# Designing a minibinder along a strand edge of a Legionella protein

The surface this binder covers is the exposed edge of a β-sheet, together with the neighbouring sheet face and nearby loops. It belongs to a Legionella organic solvent tolerance-like N-terminal domain-containing protein, of which this sequence may be a single domain.

Target: MHVTADSANLNQLNHKGTYTGNVEFVQGTTNLHANDAVTQGNAKNQLTLAIANGSKGKQAHYWTQTDPSKPMFHAYADSIRYYPLRHLIELIGNARIEQGSNSLSAAKITYDTLKHHVVSQGDKKSRTVIILYPEKKSL

Starting minibinder, 91 residues: GIKRVFKKSKDLIISVELNDDNEIIIDVEDDESEYQLVIKFPKSTPRKELERYFNYFARFIEEGDFPPKEAHDELTNAAMRLADGESPDDN

Predicted complex (target, then binder):
Amino acid sequence: MHVTADSANLNQLNHKGTYTGNVEFVQGTTNLHANDAVTQGNAKNQLTLAIANGSKGKQAHYWTQTDPSKPMFHAYADSIRYYPLRHLIELIGNARIEQGSNSLSAAKITYDTLKHHVVSQGDKKSRTVIILYPEKKSL
Amino acid sequence: GIKRVFKKSKDLIISVELNDDNEIIIDVEDDESEYQLVIKFPKSTPRKELERYFNYFARFIEEGDFPPKEAHDELTNAAMRLADGESPDDN
Repeated sequence: MHVTADSANLNQLNHKGTYTGNVEFVQGTTNLHANDAVTQGNAKNQLTLAIANGSKGKQAHYWTQTDPSKPMFHAYADSIRYYPLRHLIELIGNARIEQGSNSLSAAKITYDTLKHHVVSQGDKKSRTVIILYPEKKSL
Repeated sequence: GIKRVFKKSKDLIISVELNDDNEIIIDVEDDESEYQLVIKFPKSTPRKELERYFNYFARFIEEGDFPPKEAHDELTNAAMRLADGESPDDN
């Protein structure tokens, strides 16, 4: 696990990190880029929560390899909450996920990063837009 | 276009429409919520291909056993599986 930022404040007693400016998180193939972030760990030094916030004009960005044979999975939102031990990502505000040519957009998306499916949308009234490119067939 | 409406229970109504703008629009209404899923296809998509996807969703809705509060997630994930390469002809 690797985190870089313009400045950081790390507390080893409560396992919390605060990061400001050009925040980059890397763990395996998983990447998270944001303007600022807060991280929470547990007593075993495992990351349990990362909250990443974009800035004006640049959303927070999560990307990872889901399958070696597929394009990278990309997710964007004004704020991203990543729960690695629960395999969940919450995309809050102008949310978009993309893989290859296909995309899904909504005001908020909760996504299971292990099973690769939407888990919850949570609002009384909501609209989800999917852009779908059918695979070409020779027939 | 083409439109079908399914009353799945007293608390769940789902409609699916294929319009003239290469979009499949699915409206899900339960007793507390209204959800809309819009699936946009490229302008170059043949009409027969659009109809295959429409028929898939109509069949998925008709045959599905959805808890009312989970229907929109089930439909969204069905669309994502199609985007991931699952065939609309089988399933």

The binder's strand 4 pairs with the target's backbone from K124 to L132. Its helix 2 lies across target L104 and V118, while helix 1 and the loop after strand 4 meet target P134. All structures and binding effects here come from computation, not experiment. Every change is to the binder, and each variant is compared with the baseline, the best design up to that point.

## Helix 2 and its surroundings

Q36N with A83L scores far below the baseline. On strand 4, the shorter N36 keeps its backbone pairing and its hydrogen bond to target R127. On helix 2, L83 retains alanine's contacts with target N102 and L132 and also reaches I130. The contacts don't explain the loss, and neither change can be blamed individually.

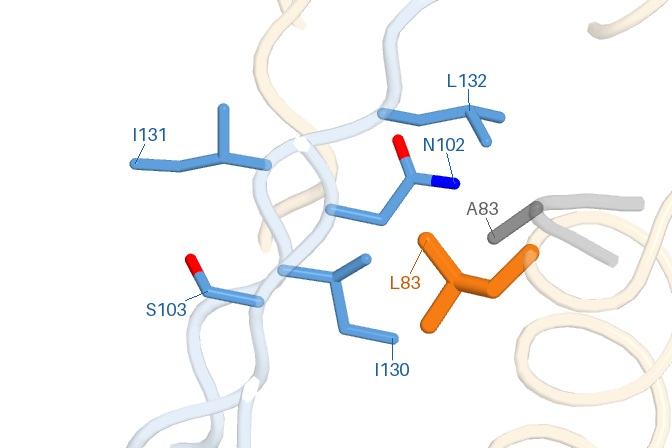
A83L near target N102, I130 and L132, with the old side chain in gray, the new one in orange and target residues in blue. The close-ups each come from a single predicted structure, whose polar contacts are dashed; the text counts only contacts that most of the models share.

A83H alone is predicted to destabilize the complex severely. Alanine sits against target N102 and L132, whereas the histidine variant cannot be placed reliably. Together with the leucine result, this suggests little room for a larger side chain.

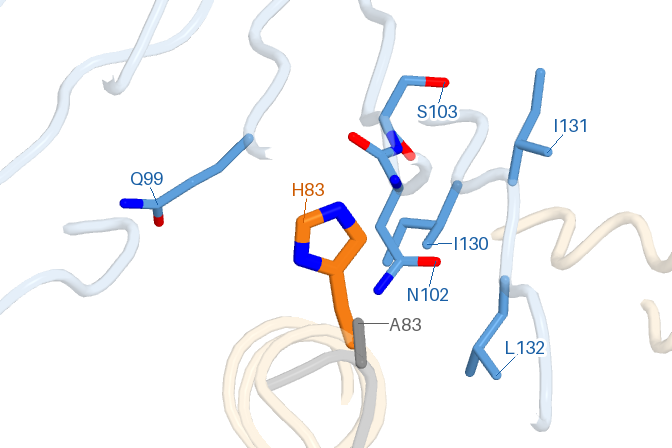
A83H with target Q99, N102, I130 and L132.

I13T and D73N together bring a predicted gain and join the baseline. Position 13, on strand 2, makes no lasting target contact either way. On helix 2, aspartate's hydrogen bonds to target Q121 and the S120 backbone give way to asparagine's bond with the V119 backbone. An amide can donate to a backbone carbonyl, as a carboxylate cannot, which may help, though the two changes are never separated.

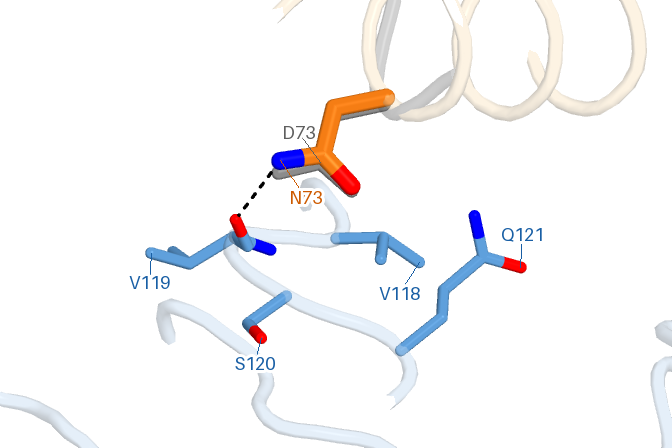
D73N beside target V118, V119, S120 and Q121.

Y53G with T76F produces a large predicted loss. In the baseline, Y53 on helix 1 covers target L132 and P134, while T76 on helix 2 touches V118 and hydrogen-bonds to Q121. The variant has no trustworthy bound arrangement. Glycine removes a ring and tends to weaken helices, while phenylalanine replaces a hydroxyl with bulk, so either could be responsible.

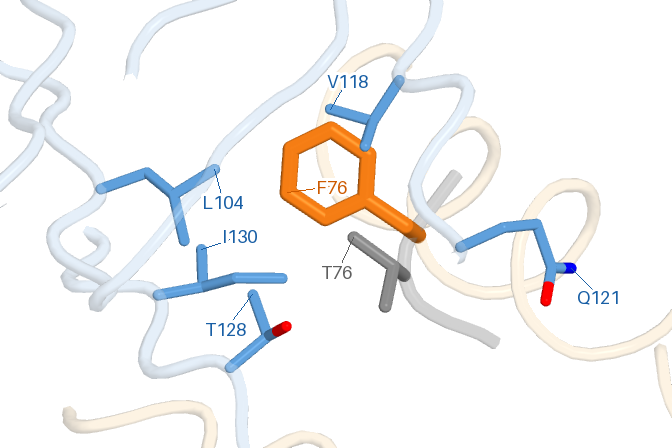
T76F among target L104, V118, Q121, T128 and I130.

## Strand 4 and the loop that follows

Combining L37Q and F41K is predicted to destabilize the complex greatly. On the strand, Q37 still meets target I130 but loses T128. In the loop, K41 leaves phenylalanine's place against L132 and P134 for Y133, and binder E49 and Y53 also lose P134. Putting a charge beside that nonpolar patch is a plausible cause, although it is not tested alone.

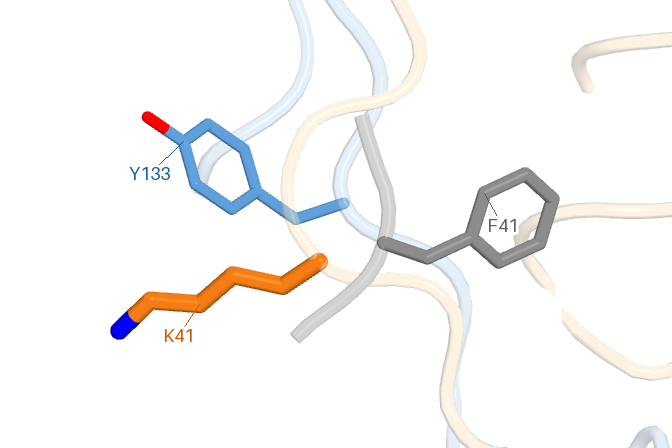
F41K near target Y133, with the old binder laid onto the new pose.

T45V scores above the baseline and is kept. Threonine in this loop only grazes target P134, whereas valine rests against it. The side chains are similar in size, so replacing a hydroxyl with a methyl probably suits the proline's nonpolar ring. Binder K40 also ceases to sit near the like-charged target R127.

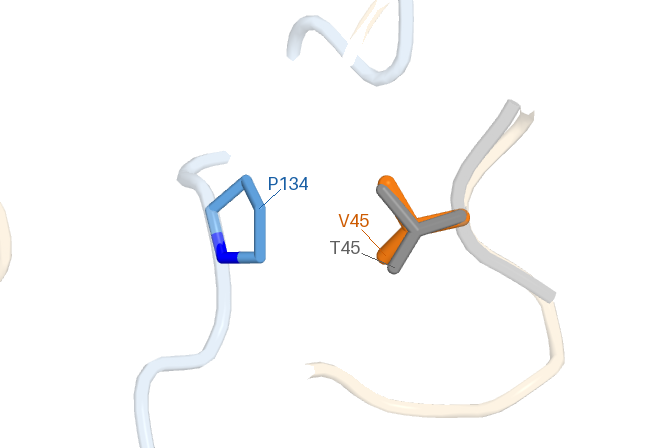
T45V next to target P134.

Q36E with K40Q leaves the prediction essentially unchanged, so the baseline stays. E36 turns the hydrogen bond with target R127 into a salt bridge, and Q40 touches V129 as lysine does. Both retain their backbone pairing, which may matter more here than charge.

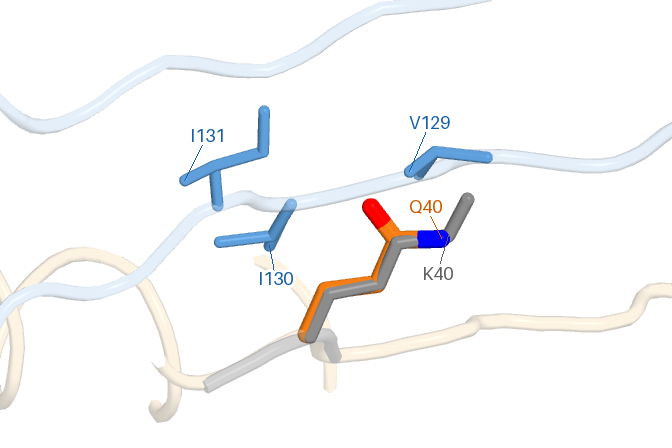
K40Q alongside target V129, I130 and I131.

L37H scores about level with the baseline and is not adopted. Histidine gives up leucine's contacts with target T128 and I130 but hydrogen-bonds to Q121, perhaps an even trade. Position 37 can evidently hold a polar residue, which casts more suspicion on F41K in the earlier pair.

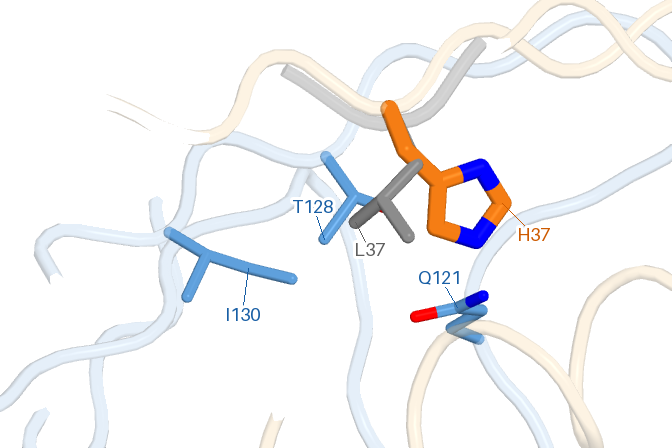
L37H with target Q121, T128 and I130.

## Where helix 2 meets the sheet

A79M gives a predicted loss. Alanine on helix 2 just skims target I130 and L132. Methionine makes firmer contact with I130, but binder L37 loses that same residue and binder M80 loses target L104. The longer side chain seems to displace its neighbours.

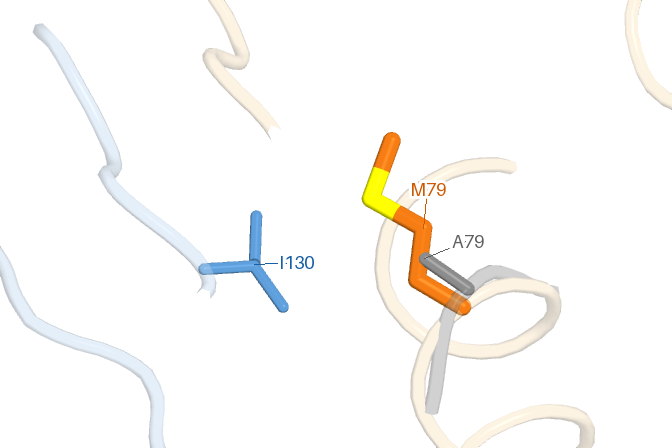
A79M against target I130.

V28F with H72Y is predicted to stabilize the complex, and both changes carry forward. Position 28, on strand 3, has no consistent target contact before or after. On helix 2, histidine only brushes target Q121, but tyrosine lies against Q121 and S126 and hydrogen-bonds to S126 and T128, including the T128 backbone. A long ring tipped with a hydroxyl looks well matched to this polar patch.

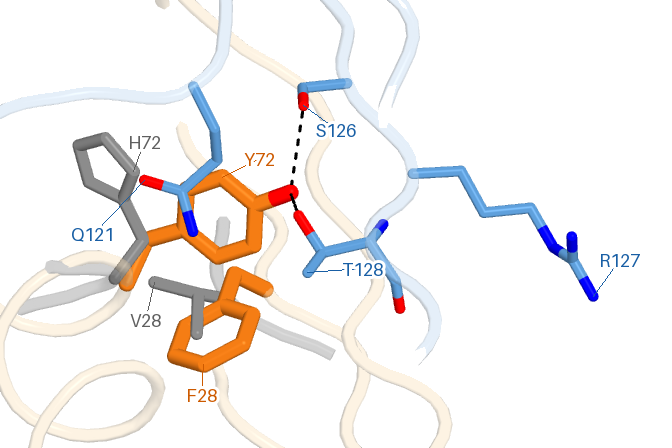
The H72Y and V28F variant, with target Q121, S126, R127 and T128.

Y72T scores below the baseline. Threonine has a hydroxyl too, but loses the bonds to target S126 and T128 and scarcely reaches Q121. Binder Y35 trades target D123 and K124 for Q121 and T128, apparently without making up the difference. This single change supports a contribution from the tyrosine itself.

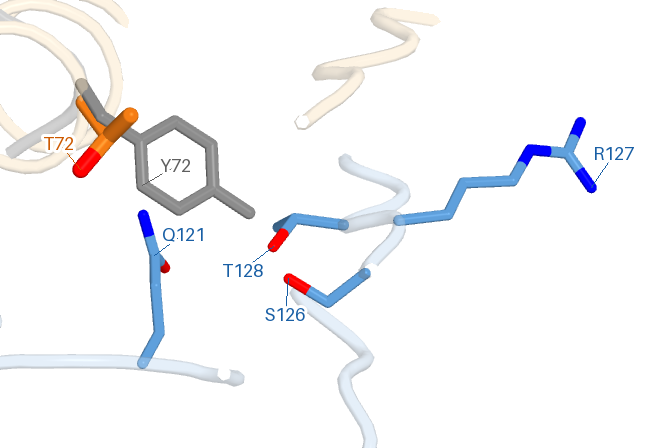
Y72T near target Q121, S126, R127 and T128.

For P42W with Y72S, the predicted loss is large. In the loop, tryptophan meets target Y133 as proline does. Serine, like threonine, forfeits tyrosine's hydrogen bonds, and binder Y35 shifts in much the same way. Short reach at 72 probably contributes, while the share due to W42 is unknown.

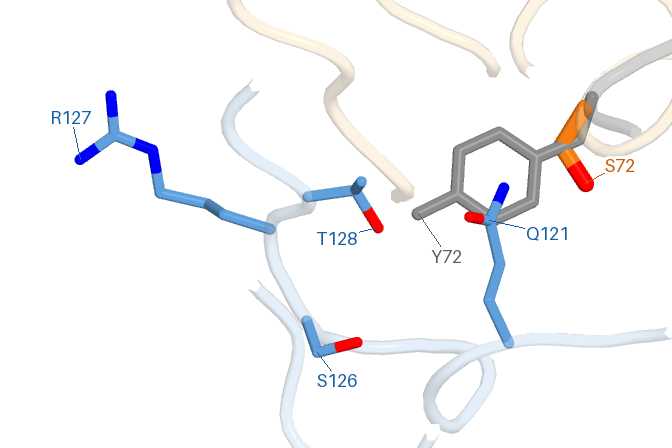
Y72S near target Q121, S126, R127 and T128.

## The binder's loops and paired strand

V45T, which restores the original loop residue, is predicted to destabilize the complex. The close contact with target P134 fades to a glancing one. With the swap now seen in both directions, the case for a nonpolar side chain here is stronger.

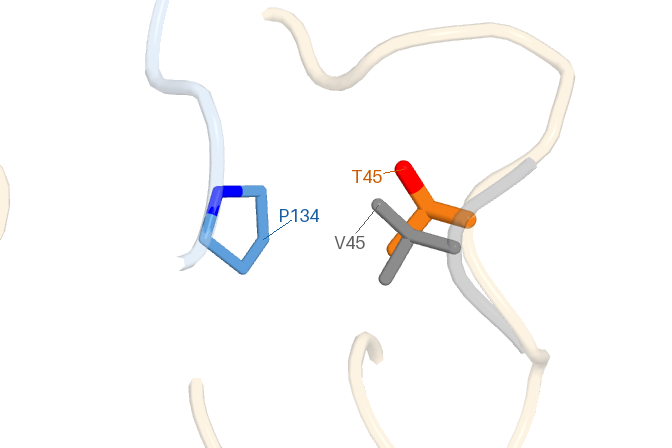
V45T next to target P134.

V38L with G85F scores well below the baseline. L38 preserves the strand pairing and adds contact with target V129. In the loop after helix 2, G85 bonds through its backbone to target K137, whereas F85 lies against I97, E98, Q99, N102 and S103. Binder Y53 loses target L132, and binder N73 loses its bond to the V118 backbone. The ring may disturb the binder's seating, though this variant cannot separate the two changes.

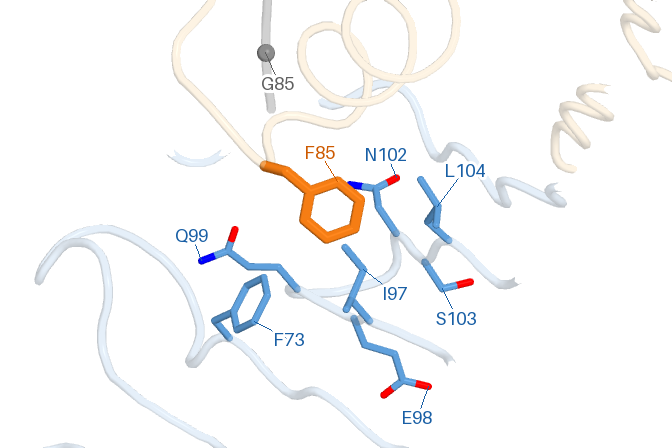
G85F near target I97, E98, Q99, N102 and S103, with the old binder laid onto the new pose.

V38I yields neither a clear predicted gain nor a loss, and valine stays. Isoleucine keeps the backbone bonds to target T128 and I130 and adds contact with R127 and V129. Modest extra bulk appears tolerable here, which makes G85F the likelier problem in the previous variant.

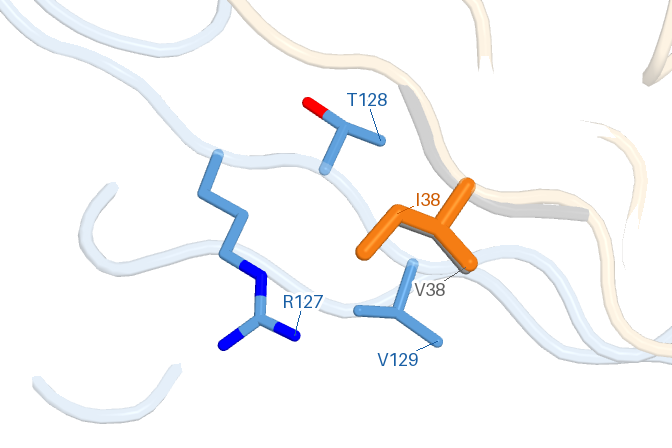
V38I alongside target R127, T128 and V129.

P42G with Y53M is predicted to destabilize the complex sharply. G42 exchanges proline's contact with target Y133 for a backbone hydrogen bond to L132. M53 has no steady hold on the target, unlike tyrosine on L132 and P134, and binder F41 loses P134 too. A looser loop, the missing ring or both could account for this.

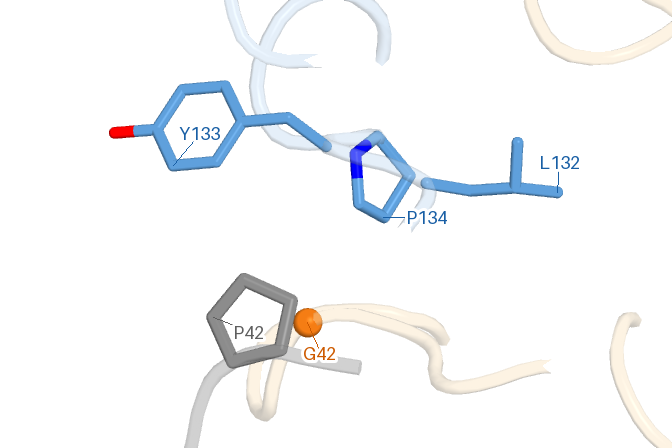
P42G with target L132, Y133 and P134.

## What this target wants

The best design carries I13T, V28F, T45V, H72Y and D73N. It scores far above the start, and its interface is predicted with confidence.

Final sequence: GIKRVFKKSKDLTISVELNDDNEIIIDFEDDESEYQLVIKFPKSVPRKELERYFNYFARFIEEGDFPPKEAYNELTNAAMRLADGESPDDN

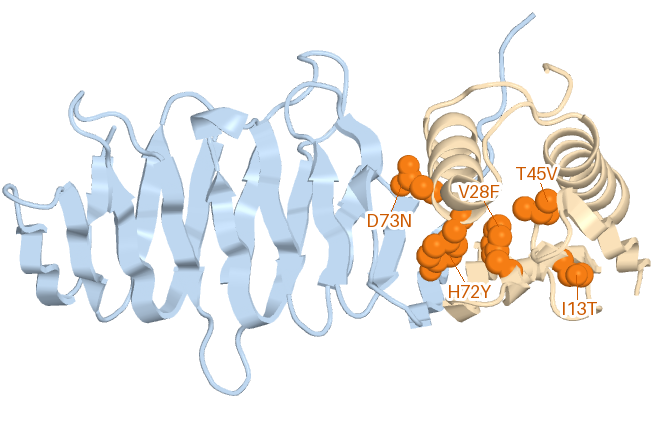
The whole final complex, with the target in pale blue, the binder in pale orange and side chains that differ from the start as orange spheres.

The predictions favor a binder strand that pairs with the target's edge through positions 34, 36, 38 and 40, with some side-chain freedom at 36 to 40. Around target L132 and P134 they favor nonpolar cover, most clearly from V45. Binder F41, P42 and Y53 also look worth keeping, although each is changed only alongside another residue.

On helix 2, the predictions favor tyrosine at 72, long enough to hydrogen-bond to target S126 and T128, and more tentatively asparagine at 73 to engage the target's backbone. Binder T76, N77 and M80 complete this face, and D84 forms a salt bridge with target K70.

They disfavor extra bulk at 79 and 83, and probably at 85, as well as short side chains at 72 and a hydroxyl at 45. An added contact is no guarantee of better predicted binding, especially when neighbouring residues lose theirs.